# Tuning a helical minibinder against a DUF1330 protein

The target, a DUF1330 domain-containing protein from Pelistega ratti: MAAYIVMHIEVSNPAQYEQYKVLSSLAMKAHDAKILVRGGEEIVLEGESLKRTVIMEFPSVKAAQSFYHSSQYRRARNVREGAAKVDMCIIQGI

The starting design, an 87-residue minibinder: NEEEEKKPLEIILEILKEMFDVLSEILQKLKEAKEEAEEEGGEESEEVRPLERMIKFIRMMLLIVGEMIMVIDDILDEMEEEEEQQQ

The predicted pose of the binder on its target:
Amino acid sequence: MAAYIVMHIEVSNPAQYEQYKVLSSLAMKAHDAKILVRGGEEIVLEGESLKRTVIMEFPSVKAAQSFYHSSQYRRARNVREGAAKVDMCIIQGI
Amino acid sequence: NEEEEKKPLEIILEILKEMFDVLSEILQKLKEAKEEAEEEGGEESEEVRPLERMIKFIRMMLLIVGEMIMVIDDILDEMEEEEEQQQ
Repeated sequence: MAAYIVMHIEVSNPAQYEQYKVLSSLAMKAHDAKILVRGGEEIVLEGESLKRTVIMEFPSVKAAQSFYHSSQYRRARNVREGAAKVDMCIIQGI
Repeated sequence: NEEEEKKPLEIILEILKEMFDVLSEILQKLKEAKEEAEEEGGEESEEVRPLERMIKFIRMMLLIVGEMIMVIDDILDEMEEEEEQQQ
């Protein structure tokens, strides 16, 4: 059963956030993350904008957890600190 | 000794991190210059296309330097794991 990381990001420091985008791309490649959405155009149907959205697919919750806690992604998370407000979770798929 | 073996790699890593920061600053300045050009002459101005090409190039450089950083991080992590196993 696939699992998904879903992120909603409100960027406050664009320059610092660009560093995160580069490092997170390398972490995603290192863990074979399947990127489904990465800041795509949003069409709001109800409610308010969810801002920047990223959705990644993993083969399992454990694989998603391994990515999140990996040294590669930890480096990206450290660079992101203070540059964005992030809501991020792992969701079990069907 | 193990500290002498790690020191050159740690120095290179520090240099690469500094390069990453400088390239990131250049990227930001190029993006600001592009926005200014778009405000003055529109998205189709002759100044915008060269700036877009430079931005693309700097992003490629950031990816390369980032990859080099990851490689050295992996080597240093492996060296620490070997030290822990021998102790």

The site is a helical surface where the target's hydrophobic V22 and L26 lie among polar and charged residues, including E18, Q19 and R75. The binder meets it with two helices. All structures and outcomes here are a model's predictions, plausible but untested by experiment.

## P8K

Q: Does lysine in place of proline early in helix 1 matter?

A: Predicted binding is unchanged. Neither residue keeps steady contact with the target, and the starting design remains the running best.

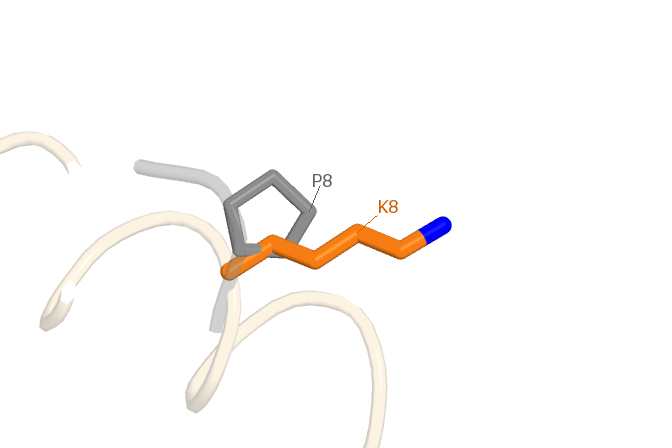
P8K, with no target residue near enough to draw; close-ups show old side chains in gray, new ones in orange and target residues in blue. Only one of the repeated predictions is pictured each time, with dashes for its possible hydrogen bonds; only those that persist from model to model count as bonds in the text.

## D21N and M70L

Q: How does one conservative mutation in each helix fare?

A: Predicted affinity is about the same, so neither is kept. N21 hydrogen-bonds to target Q19 as D21 does, suggesting that the charge is dispensable. M70 touches target L26 and Q72, while L70 touches L23, L26 and R75.

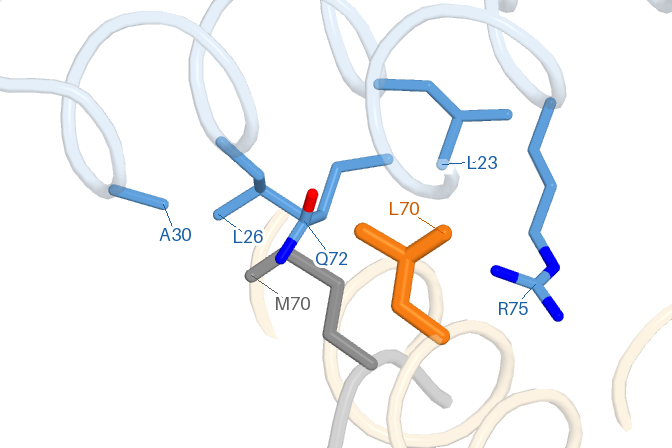
M70L with target L23, L26, A30, Q72 and R75.

## F20R and L27Y

Q: What follows from arginine and tyrosine in helix 1?

A: The calculation disfavors this mutant. In the running best, F20 rests against target Q19, V22 and L23, and L27 grazes E18. The mutant cannot be placed reliably. A charge on that largely hydrophobic patch is a plausible cause, though Y27 may contribute.

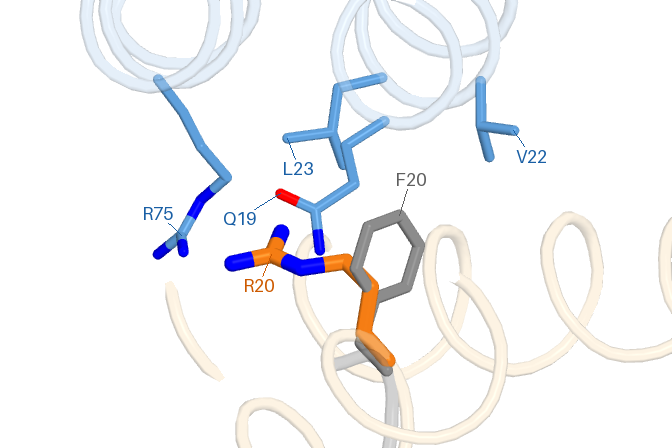
F20R overlaid on the earlier design's pose, with target Q19, V22, L23 and R75.

## F20N

Q: And asparagine alone at position 20?

A: Predicted binding is reduced, and the placement is again uncertain. Small, polar asparagine probably cannot cover target V22 and L23 as the ring does.

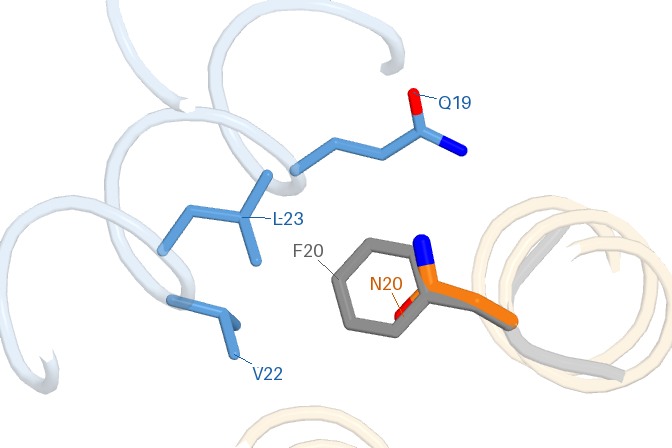
F20N overlaid on the earlier design's pose, with target Q19, V22 and L23.

## L27I and E67D

Q: What about an isomer in helix 1 and a shorter acid in helix 2?

A: Predicted affinity hardly moves, and the pair is dropped. L27 only brushes target E18, and E67 only brushes L26, so little may be at stake. The mutant's binding geometry is uncertain, however, which makes this weak evidence.

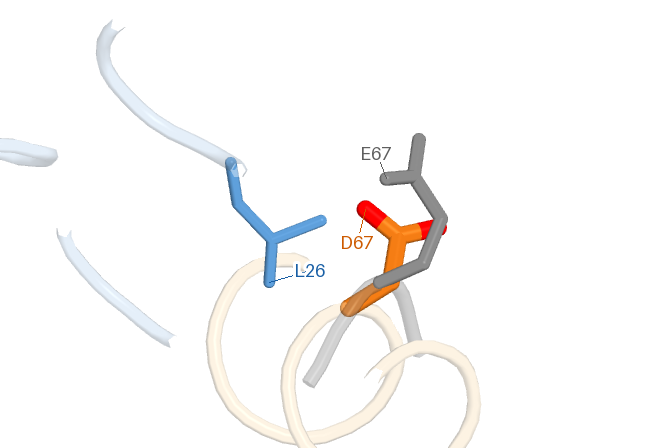
E67D with target L26.

## I69E

Q: How does glutamate do at position 69 of helix 2?

A: It is expected to hurt. I69 lies against target R75, and although an acid might seem a natural partner, the model finds no dependable arrangement for the mutant. Nonpolar contact with the arginine's long side chain may matter more here.

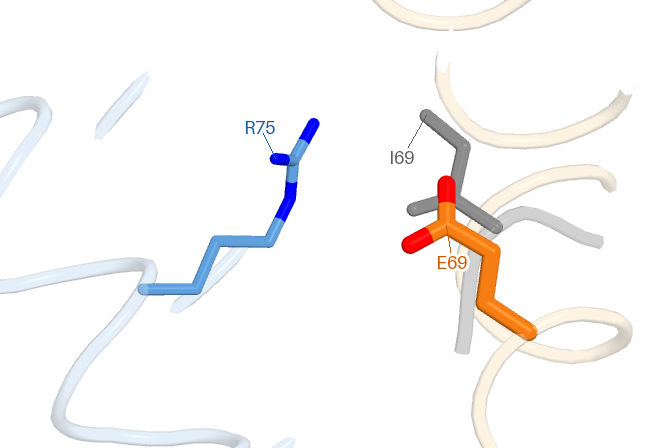
I69E with target R75.

## K31E

Q: What does reversing this helix 1 charge do?

A: Predicted affinity is lower. K31 forms a salt bridge with target E18. Glutamate would turn attraction into repulsion, which may be why the mutant has no clear docking position.

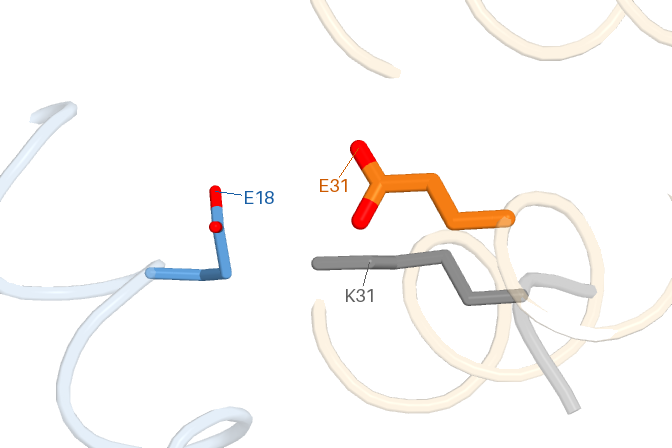
K31E with target E18.

## F20W and Q28E

Q: What comes of a larger ring and an added acid in helix 1?

A: The pair is expected to reduce affinity. F20's contacts and Q28's contact with target A15 give way to an uncertain placement. Tryptophan may be too bulky, or E28 may repel target E18; this mutant cannot separate the two.

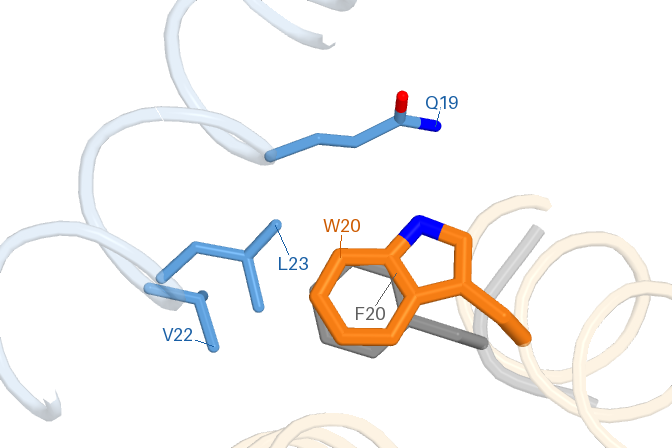
F20W with target Q19, V22 and L23.

## Q28L and L63V

Q: How do leucine in helix 1 and valine in helix 2 combine?

A: Predicted binding is reduced. Q28 originally meets target A15 and L63 meets V22, but the mutant's contacts cannot be trusted. Shortening L63 may leave a gap, though either mutation could be responsible.

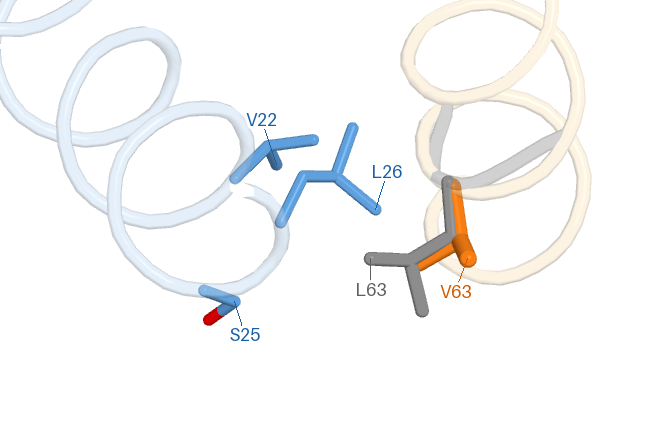
L63V overlaid on the earlier design's pose, with target V22, S25 and L26.

## F20L and D21E

Q: What happens with leucine and glutamate side by side in helix 1?

A: Predicted binding is improved, and this mutant becomes the running best. L20 keeps the contacts with target Q19, V22 and L23, so an aromatic ring appears unnecessary. Binder E67 also settles against target L26. Yet E21 and S24 make neither of the earlier hydrogen bonds to Q19, and K31 nears the like-charged target K21. The contacts do not readily explain the gain.

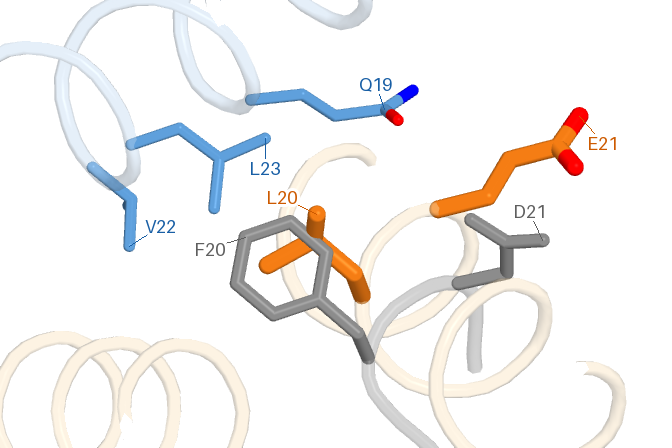
F20L and D21E with target Q19, V22 and L23.

## M70F

Q: What does an aromatic ring do at position 70 of helix 2?

A: Predicted affinity is much higher, and F70 is carried forward. Methionine touches target L26 and Q72; phenylalanine adds L23 and R75. Its broad, rigid ring probably fills this spot better than methionine or the leucine tried earlier. Binder L63 also gains contact with L26, and R59 no longer sits close to the like-charged target K21.

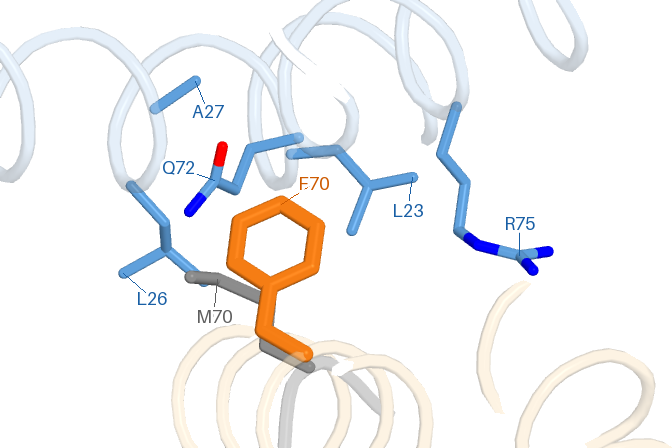
M70F with target L23, L26, A27, Q72 and R75.

## K17F and Q28V

Q: How do two hydrophobic replacements in helix 1 fare?

A: The calculation favors them, and both join the running best. K17 holds a positive charge near target R75, whereas F17 lies against R75 and V79, plausibly trading repulsion for packing. V28 keeps Q28's contact with target A15 but loses that with P14. Binder E21 now nestles against Q19, while D73 loses packing against R75 but retains its salt bridge. Neither mutation is tested alone.

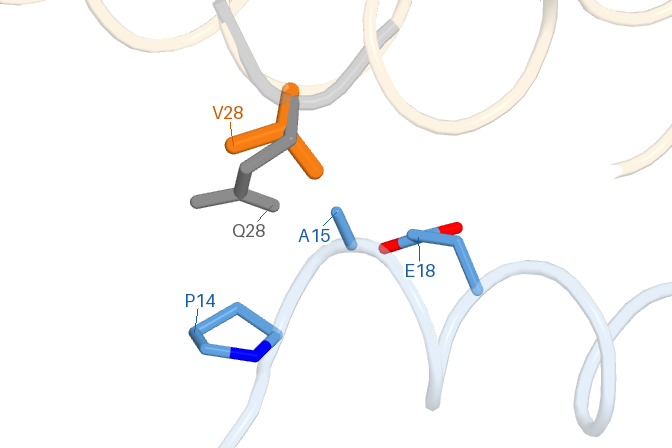
Q28V with target P14, A15 and E18.

## E25K

Q: Does a charge reversal at position 25 of helix 1 register?

A: Predicted binding is unchanged, so E25 stays. Both side chains merely skim target A15, which has no charge to tell them apart.

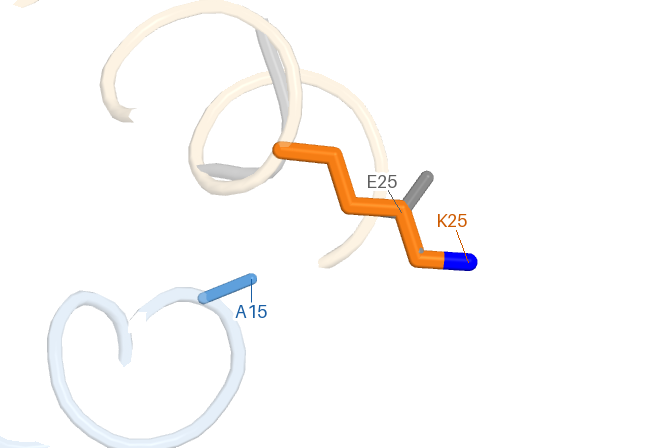
E25K with target A15.

## K34R and D73Y

Q: What about arginine in helix 1 with tyrosine in helix 2?

A: The pair is expected neither to help nor to hurt, and is left out. Position 34 has no lasting target contact either way. Y73 replaces D73's salt bridge to target R75 with packing, binder D77 takes over the bridge, and F17 loses contact with R75. These exchanges may cancel.

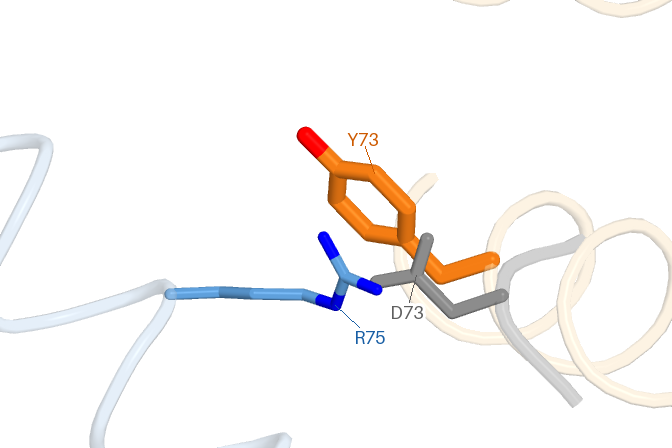
D73Y with target R75.

## L13F and E21G

Q: What results from phenylalanine and glycine in helix 1?

A: Predicted affinity is lower, so the running best stands. F13 makes fuller contact with target R75 than L13 does, but G21 gives up most of E21's contact with Q19. Serious blame cannot be assigned to either alone, though glycine's tendency to destabilize helices makes it a suspect.

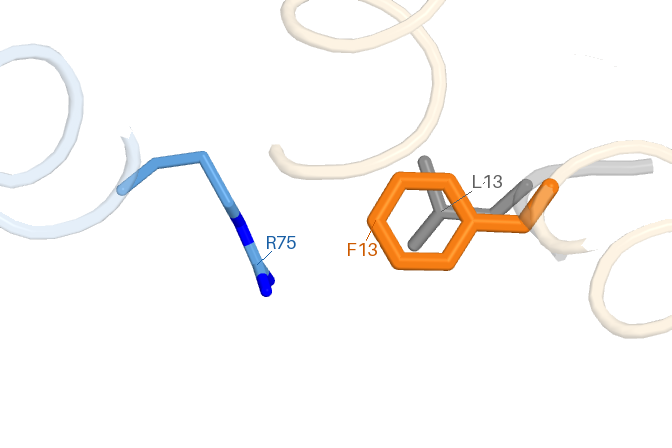
L13F with target R75.

## M19I

Q: Does isoleucine at the binder's position 19, in helix 1, make a difference?

A: The calculation shows no real preference, and M19 remains. Neither side chain steadily engages the target.

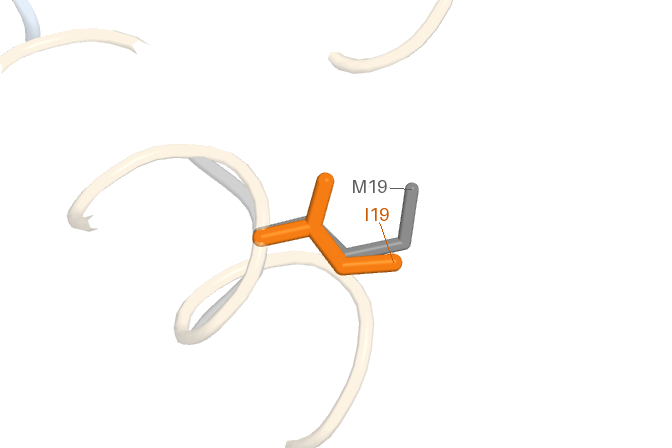
M19I, with no target residue near enough to draw.

## E21S and E25K

Q: What if both of these helix 1 acids are replaced?

A: Predicted binding is essentially unchanged, and neither mutation is adopted. S21 has only glancing contact with target Q19, and K25, like E25, skims A15. E21's closer contact thus seems dispensable, so its loss alone probably does not explain the glycine mutant's result.

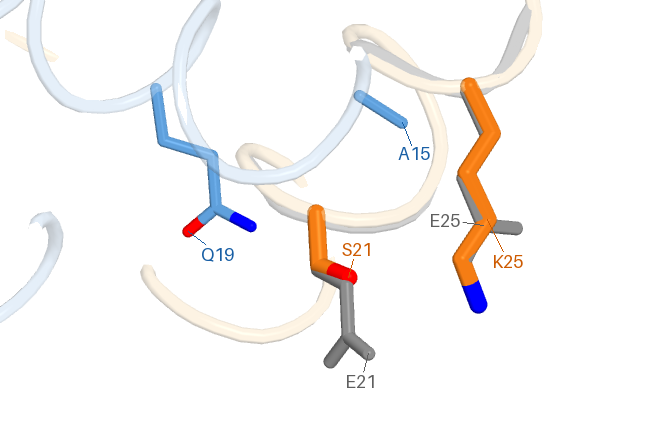
E21S and E25K with target A15 and Q19.

## The final design

The best design carries K17F, F20L, D21E, Q28V and M70F. Its predicted binding is far better than the starting design's, and its interface is modelled with confidence.

Its sequence: NEEEEKKPLEIILEILFEMLEVLSEILVKLKEAKEEAEEEGGEESEEVRPLERMIKFIRMMLLIVGEMIFVIDDILDEMEEEEEQQQ

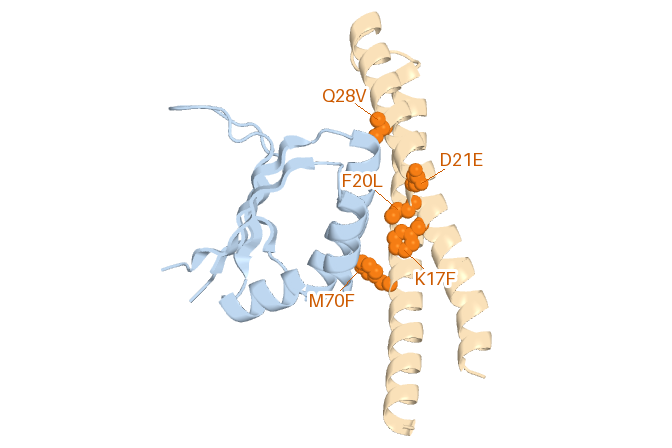
The final complex, with the target pale blue, the binder pale orange and side chains that differ from the start as orange spheres.

## What this target wants

The predictions favor a hydrophobic center. Phenylalanine at binder position 70, spanning target L23, L26, Q72 and R75, gives the clearest gain. Position 20 suits leucine or phenylalanine over V22 and L23, while L62 covers V22 and L63 covers L26. F17 against R75 and V79, and V28 against A15, are favored as a pair.

At the edges, the predictions favor a positive charge at position 31 for target E18. R75 has a salt-bridge partner in D73, although D77 can apparently substitute. Positions 8, 19, 25 and 34 tolerate the changes tried.

The calculation argues against asparagine at position 20 and glutamate at 31 or 69. Arginine or tryptophan at 20, glycine at 21 and valine at 63 also deserve caution, though each is disfavored only alongside another mutation.